The target is an HTH merR-type domain-containing protein from Micromonosporaceae, possibly a single domain of it: MPVNPRPTVDPPRRLRATDLAQAAGISVQQVRNYIDLGVLPPVERTASGYRIFTDDHAAALTVARQLAEGHGWARTRDIMRAAHAGDLEAVLAALDASHAEPASRDRAAQRRSLLRLRASAALYAYLQRLKLDVL

The starting binder is a nanobody (VHH): QVQLQESGGGLVQAGGSLRLSCAVSGITFSSLDMYWYRQAPGKQRELVAIIEKDGSTAYADSAKGRFTISRDNTKNTVYLQMDNLKPEDTAVYYCNANDNRDSYWGQGTQVTVSS

The two are predicted to dock like this:
């Protein structure tokens, strides 16, 4: 009878920038810009210098794009950096500042409000993935 | 076809000021988010400032209080006003334009701050 004293965790899937680009429907250059913008977790490199991504980077890219639709990229950068720093209080502060926009009844403002609702759900799931959910 | 042309770089004494410009053609400027990056020799490229299509701004910590990003949609131009310059601000400064799917870069303009 084989003894398995504890289960092992599968290693993270190794992804390339092209994999992220294809999944998101964007260019490889835009993936690199998300790295530079600071909305993804730290990126490792191979010995030959190629970037290595994981499913965590794919999840971050997805939530950042949804956040940007509702909040814009400046606010999204602040939110994602705070999340990756493990600073839930800073995440919440960045969200509060974004919701200070004046009320509007036009169709574009209503659509933005719905996008923000969806982004909040995606962010919550992402924070749970990072094990920062204290709610 | 999309072109970003930076200008306004040069040599300046520490404590001085420079204003960088980036003129954009070949694409609808008002739909773009605009960024300034910089890269010093031997260092990785770093974000300096963001101005979004709606005018919202954000700054890297090293730029806060000293640099101001702005845009003029009638001139298809983004600006970076740099005040109280320090030798550590010496770098090539790059203009970067982003839409929802793609990104465009200028060729860069050299800023050199002497003590």
């Amino acid at each position: 009878m084989p003894v398995n004293p504890r289960p092992t965790v599968d290693p993270p899937r190794r992804l390339r920038a092209t994999d992220l680009a294809q999944a998101a429907g964007i260019s490889v250059q835009q993936v690199r810009n998300y790295i530079d913008l600071g909305v993804l977790p730290p990126v490792e490199r191979t010995a030959s210098g190629y970037r290595i991504f994981t499913d965590d980077h794919a999840a971050a890219l997805t939530v950042a794009r949804q956040l940007a639709e509702g909040h814009g990229w400046a606010r999204t950068r602040d939110i994602m950096r705070a999340a990756h720093a493990g600073d839930l209080e800073a995440v919440l502060a960045a969200l509060d500042a974004s919701h200070a926009e004046p009320a509007s009844r036009d169709r574009a403002a209503q659509r933005r409000s719905l996008l923000r609702l969806r982004a909040s759900a995606a962010l919550y799931a992402y924070l749970q993935r990072l094990k920062l959910d204290v709610l | 076809q999309v072109q970003l042309q930076e200008s306004g770089g040069g040599l300046v004494q520490a404590g001085g000021s420079l204003r960088l410009s980036c003129a954009v053609s070949g694409i609808t400027f008002s739909s773009l988010d605009m960024y300034w990056y910089r890269q010093a020799p031997g260092k990785q490229r770093e974000l300096v400032a963001i101005i979004e299509k709606d005018g919202s701004t954000a700054y890297a910590d090293s730029a806060k209080g000293r640099f101001t990003i702005s845009r003029d949609n009638t001139k298809n131009t983004v600006y970076l006003q740099m005040d109280n310059l320090k030798p550590e601000d010496t770098a090539v400064y790059y203009c970067n334009a982003n839409d929802n799917r793609d990104s465009y870069w200028g060729q860069g303009t050299q800023v050199t701050v002497s003590s």

The site is mostly helical. On one side, the binder's CDR3 loop hydrogen-bonds to target G25, S27, Q30 and N33. In the middle, CDR1 and framework residues lie against target D36 and L37, and on the other side CDR2 meets target G72, W73 and A74.

Residues are numbered sequentially along each chain, not by an antibody scheme. All structures and binding effects here come from computation, with nothing measured in the laboratory. Each trial alters the best design so far, called the template, and is compared with it.

## Trial 1: A58->D/N100->S/R101->N

Binder A58 in CDR2 rests against target A74. In CDR3, N100 grazes target I26 and R65, and R101 hydrogen-bonds to the backbone of target G25.

The variant scores below the template and is dropped. It has no reliable pose, so neither the contacts nor any single substitution can be said to explain the decline.

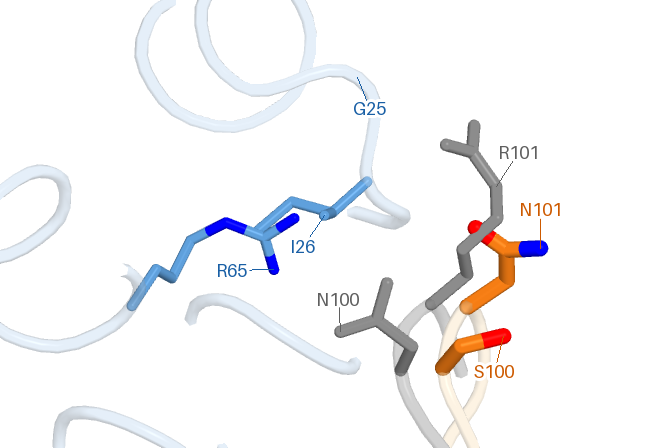
R101->N and N100->S, laid onto the template's pose near target G25, I26 and R65, with old side chains in gray, new ones in orange and target residues in blue. In every panel, a dashed line is a polar contact in that particular model; the description keeps to bonds found in a majority of the models.

## Trial 2: S103->M

Binder S103 in CDR3 touches target Q29 and hydrogen-bonds to target N33. Methionine is longer and nonpolar.

Computed binding goes down, and serine stays. The variant cannot be placed with confidence, but a missing hydroxyl or extra bulk at this polar patch could be responsible.

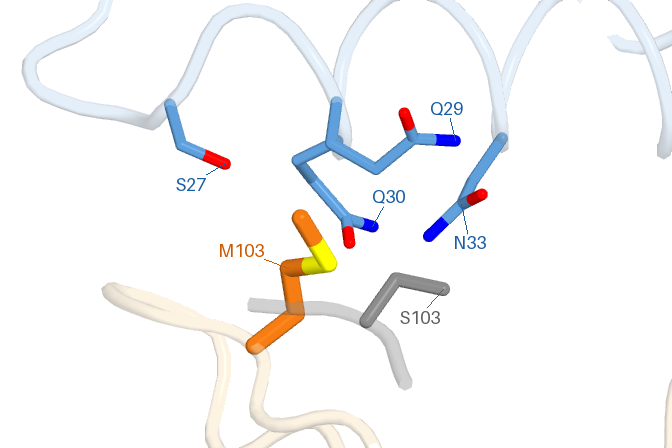
S103->M beside target S27, Q29, Q30 and N33.

## Trial 3: S103->N

The same serine, next to target Q29 and N33, now becomes asparagine, which can also donate and accept hydrogen bonds.

This substitution is also expected to hurt and is not kept. Again the pose is uncertain. Since a polar and a nonpolar replacement both lose ground, serine's small size may be what suits the position.

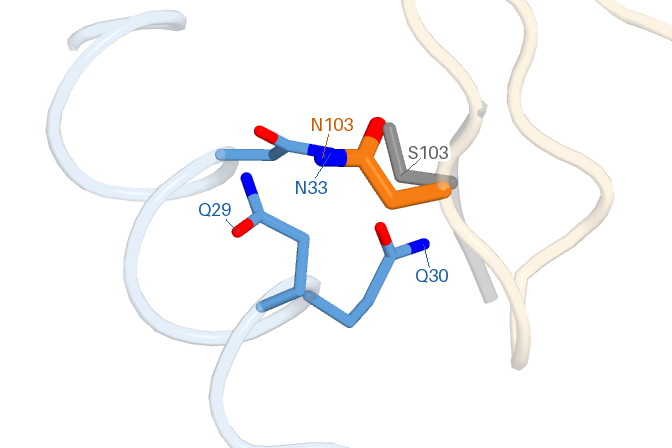
S103->N, laid onto the template's pose near target Q29, Q30 and N33.

## Trial 4: E52->D/S56->D/N100->D

Binder E52 in CDR2 lies against target G72 and W73 and hydrogen-bonds to the backbone of W73 and A74. Binder S56 has no stable partner, and N100 only brushes target I26 and R65.

The variant scores far above the template and replaces it, carrying all three aspartates forward.

The pose shifts. Binder D52 touches and hydrogen-bonds to target W73, and D56 settles against target G72. Binder D100 forms a salt bridge with target R65 and a backbone-to-backbone hydrogen bond with target S27. Elsewhere, binder Y35 gains a hydrogen bond to target Q30 and Y37 meets target N33, while R101 loses its bond to target G25. The new charge pair and the reseated interface may both contribute, but no one substitution can take the credit.

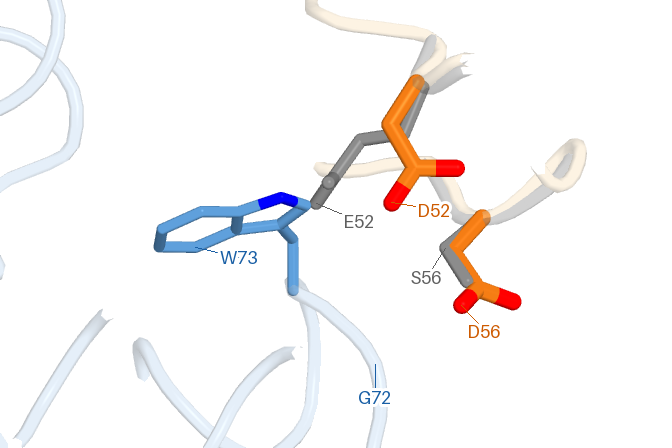
E52->D and S56->D near target G72 and W73, with the earlier binder laid onto the variant's pose.

## Trial 5: D56->G

Binder D56 sits against target G72. Glycine removes its side chain and frees the backbone.

Computed binding falls steeply, so D56 stays. G56 makes no lasting contact, and binder Y37 no longer packs against target D36. The aspartate probably helps seat CDR2, with effects that reach across the interface.

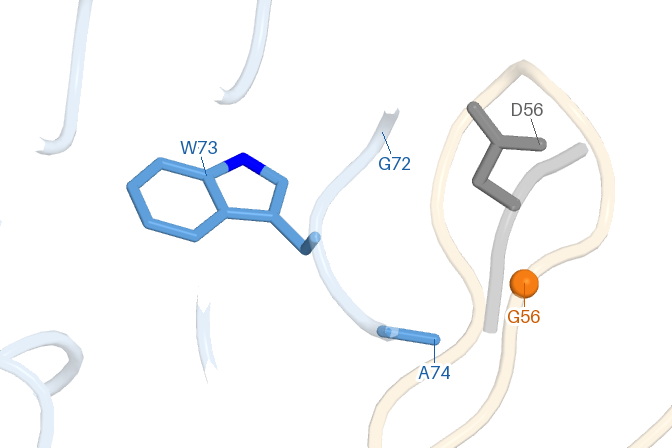
D56->G beside target G72, W73 and A74.

## Trial 6: Y35->R/N98->I/S103->G

Binder Y35 in CDR1 hydrogen-bonds to target Q30 and leans on target N33. In CDR3, N98 contacts target Q30 and S103 contacts target Q29.

The combination is predicted to be severely damaging and is discarded. No dependable pose emerges. All three substitutions disturb one amide-rich stretch of target helix, which plausibly needs its polar partners, though their separate effects are unknown.

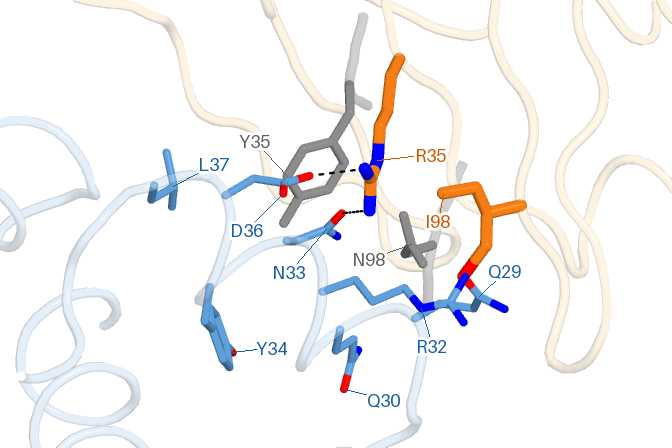
Y35->R and N98->I among target residues including Q29, Q30, N33 and Y34.

## Trial 7: D56->L/A58->Y/N96->L

Binder D56 contacts target G72, while A58 only skims target L37, W73, A74 and R77. Binder N96 in CDR3 hydrogen-bonds to target N33.

This variant scores far below the template, which is retained. With no trustworthy pose, the cause is conjecture: leucine cannot reproduce the polar chemistry of D56 or N96, and tyrosine may crowd the space around position 58.

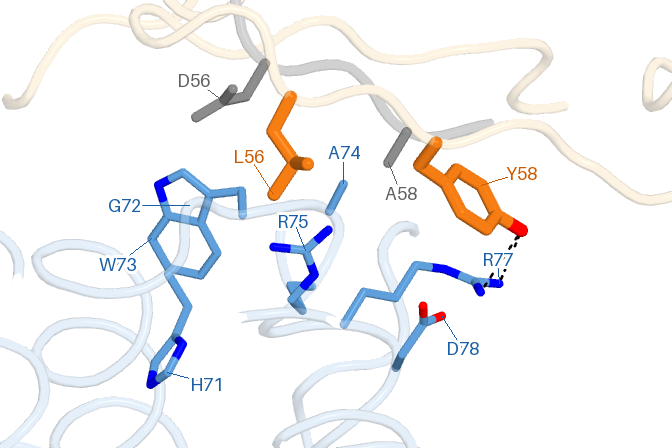
D56->L and A58->Y near target residues including G72, W73, A74 and R77.

## Trial 8: I50->M

Binder I50 in CDR2 packs against two hydrophobic target residues, L37 and W73. Methionine is also nonpolar, but unbranched and more flexible.

Computed binding goes up, and M50 joins the template. It keeps the contact with target W73 but not the one with L37, so the contacts alone do not explain the gain. Its flexible, sulfur-containing chain may fit the indole ring better.

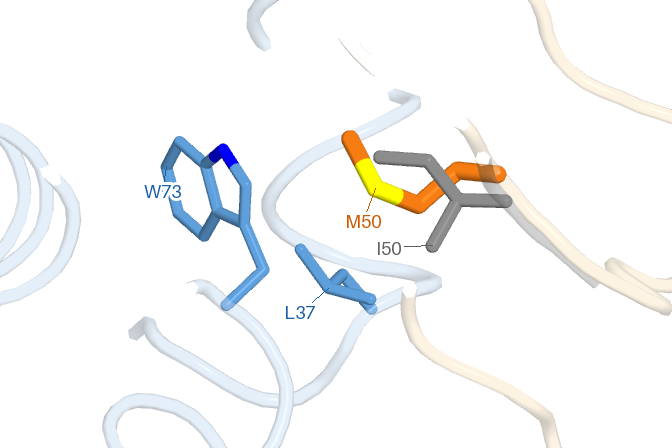
I50->M with target L37 and W73.

## Trial 9: Y35->G

Binder Y35 lies across target Q30 and N33 and hydrogen-bonds to Q30. Glycine removes both ring and hydroxyl.

The substitution is expected to hurt badly, and tyrosine stays. G35 has no stable target contact, and binder M50 loses its hold on target W73. The tyrosine seems both to grip the helix and to support the packing nearby.

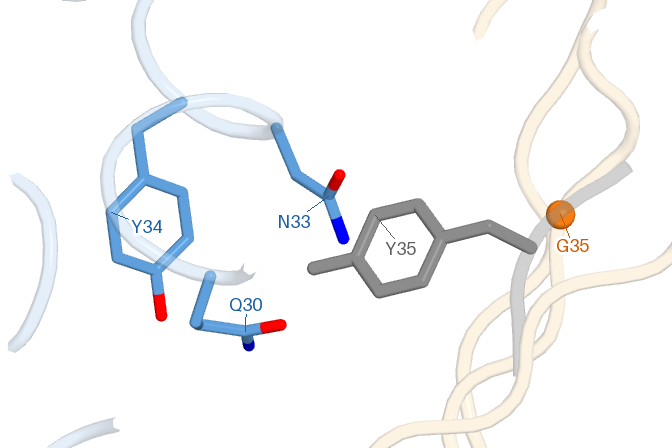
Y35->G beside target Q30, N33 and Y34.

## Trial 10: D56->V

Binder D56, against target G72, becomes valine, which is similar in size but branched and nonpolar.

The variant scores far below the template and is set aside. V56 nevertheless touches target G72 and W73, binder M50 reaches target L37, and binder Y59 gains a backbone hydrogen bond to target R77. Meanwhile, the salt bridge from binder D61 to target R81 is lost.

Added contacts evidently do not guarantee better predicted binding. Together with the glycine result, this suggests that aspartate's charge or hydrogen-bonding ability matters at 56, beyond merely filling space.

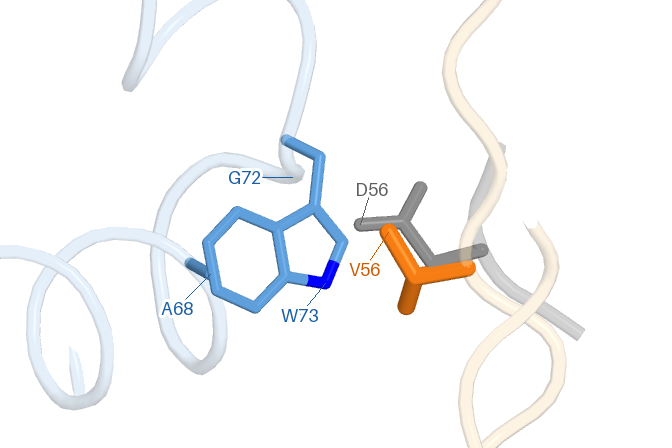
D56->V with target A68, G72 and W73.

## Trial 11: D33->Y/D52->G/D56->P

Binder D33 in CDR1 hydrogen-bonds to target Q30. D52 touches and hydrogen-bonds to target W73, and D56 meets target G72.

Computed binding drops sharply, and the template keeps its aspartates. Y33 lies against target W73, G52 loses steady contact, and P56 still touches target G72. Binder Y35 stops packing against target Q30. Given the earlier results at 56, losing that aspartate could be enough, but the lost hydrogen bonds may add to the cost.

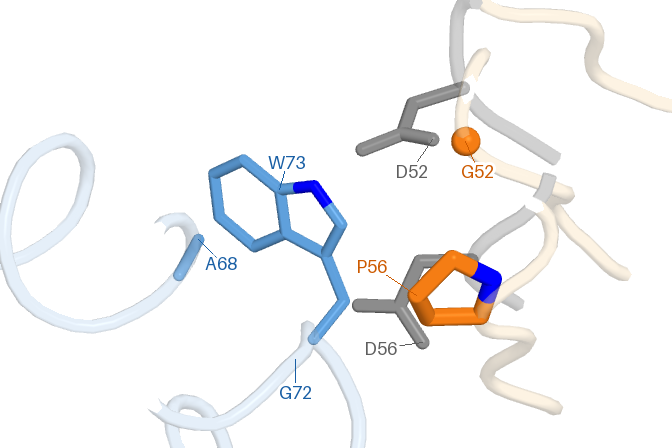
D56->P and D52->G near target A68, G72 and W73.

## Trial 12: N98->F

Binder N98 rests on target Q30. Phenylalanine exchanges its small amide for an aromatic ring.

The change is predicted to be highly damaging and is not adopted. F98 still touches target Q30, and binder M50 gains contact with target L37. However, Q30 loses its hydrogen bond from binder D33 and its packing with binder Y35, and binder Y37 loses its hydrogen bond to target D36. The ring probably pushes this polar network out of register.

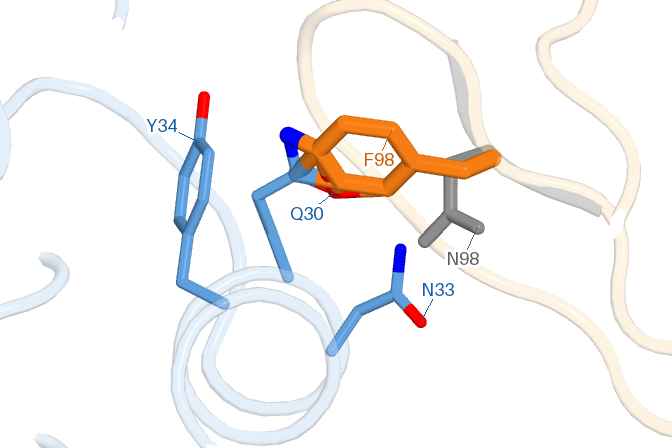
N98->F near target Q30, N33 and Y34, with the earlier binder laid onto the variant's pose.

## Trial 13: T57->G

Binder T57 in CDR2 makes only glancing contact with target W73 and A74. Glycine strips away its side chain.

The variant scores about level with the template, which keeps T57. G57 forms a backbone-to-backbone hydrogen bond with target A74, binder A58 meets that same alanine, and binder M50 reaches target L37. These gains may be minor, or offset by a looser loop.

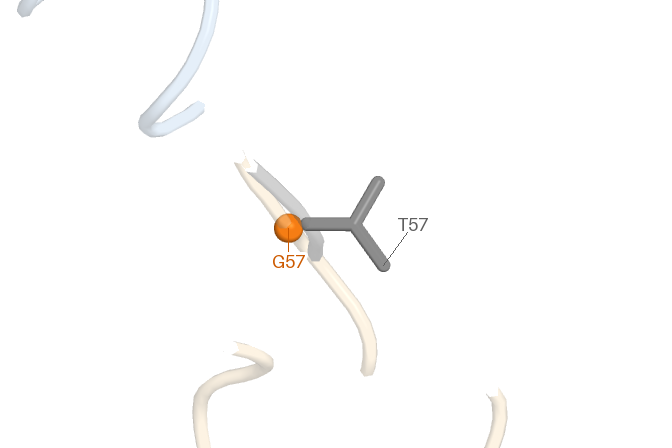
T57->G, with no target residue close enough to be drawn.

## Trial 14: Y59->M

Binder Y59 in CDR2 just reaches target R77. Methionine replaces its ring with a flexible chain.

The substitution is predicted to be tolerated, without benefit, so Y59 stays. M59 brushes R77 just as lightly, suggesting that this side chain contributes little to the interface.

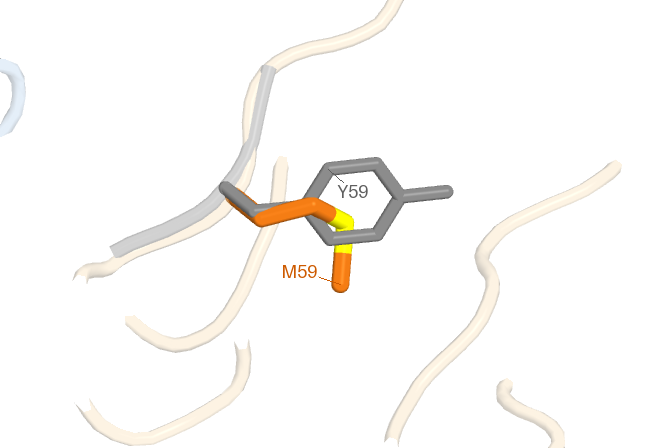
Y59->M, shown with no target residue in drawing range.

## Trial 15: R101->T

In the current pose, binder R101 only grazes target S27. Threonine is shorter and uncharged.

Computed binding is essentially unchanged, and the template stands. T101 has the same faint contact. The arginine lost its bond to target G25 in trial 4, so there is probably little left to lose here.

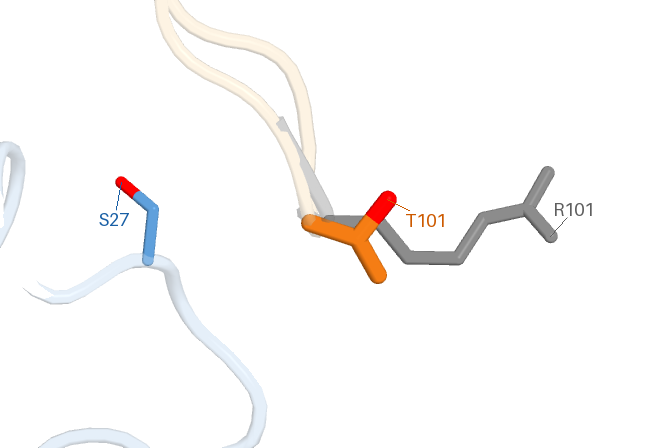
R101->T beside target S27.

## Trial 16: D52->S

Binder D52 lies against target W73 and hydrogen-bonds to it. Serine is smaller and neutral, but still polar.

The variant scores about the same as the template, and D52 is retained. S52 keeps only marginal contact with W73, while binder K64 is no longer close to the like-charged target R77. Relief of that repulsion might offset the lost bond, or the bond may simply matter little.

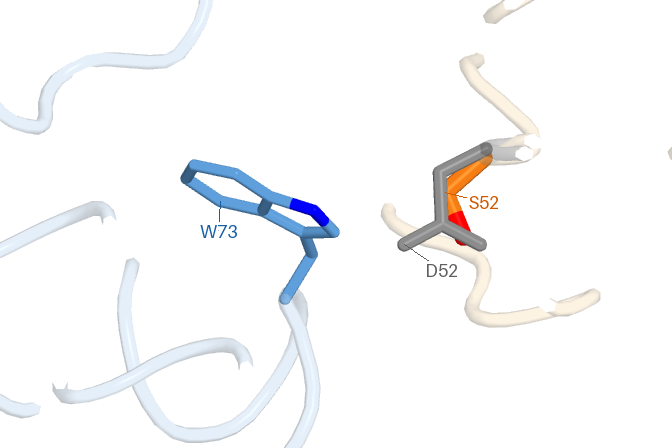
D52->S beside target W73.

## The resulting design

The best design carries I50->M/E52->D/S56->D/N100->D. It scores far above the starting nanobody, and its interface is predicted with confidence.

Its sequence is: QVQLQESGGGLVQAGGSLRLSCAVSGITFSSLDMYWYRQAPGKQRELVAMIDKDGDTAYADSAKGRFTISRDNTKNTVYLQMDNLKPEDTAVYYCNANDDRDSYWGQGTQVTVSS

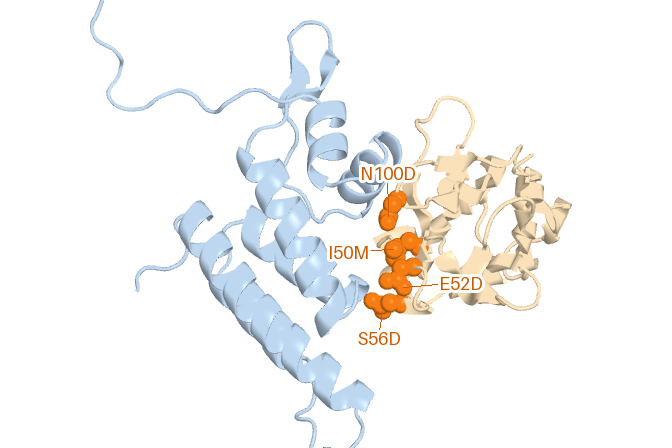
The whole final complex, with the target in pale blue, the binder in pale orange and the side chains that differ from the start as orange spheres.

## What this target wants from a binder

Along the target helix bearing Q29, Q30, N33 and D36, the predictions favor tyrosines and compact polar side chains. Binder Y35 and Y37 supply both packing and hydrogen bonds, accompanied by D33, N96, N98 and S103, while W105 leans on target Q29. Single substitutions support keeping Y35, N98 and S103; the case for the others rests mainly on modelled contacts.

Around target G72 and W73, the predictions favor aspartate at binder position 56 and methionine over isoleucine at 50. Binder D52 and D100 arrive together with D56, but serine does about as well at 52, and D100 is never tested alone. Its salt bridge to target R65 is also not among the final contacts. The basic target residues R77 and R81 pair with binder D61, although binder K64 places a positive charge close to both.

The changes to avoid, according to the predictions, are removing the Y35 side chain, putting a bulky ring at 98, enlarging S103, and trading D56 for glycine or a nonpolar residue. Binder positions 57, 59 and 101 each tolerate the one substitution tested there alone, with no predicted gain.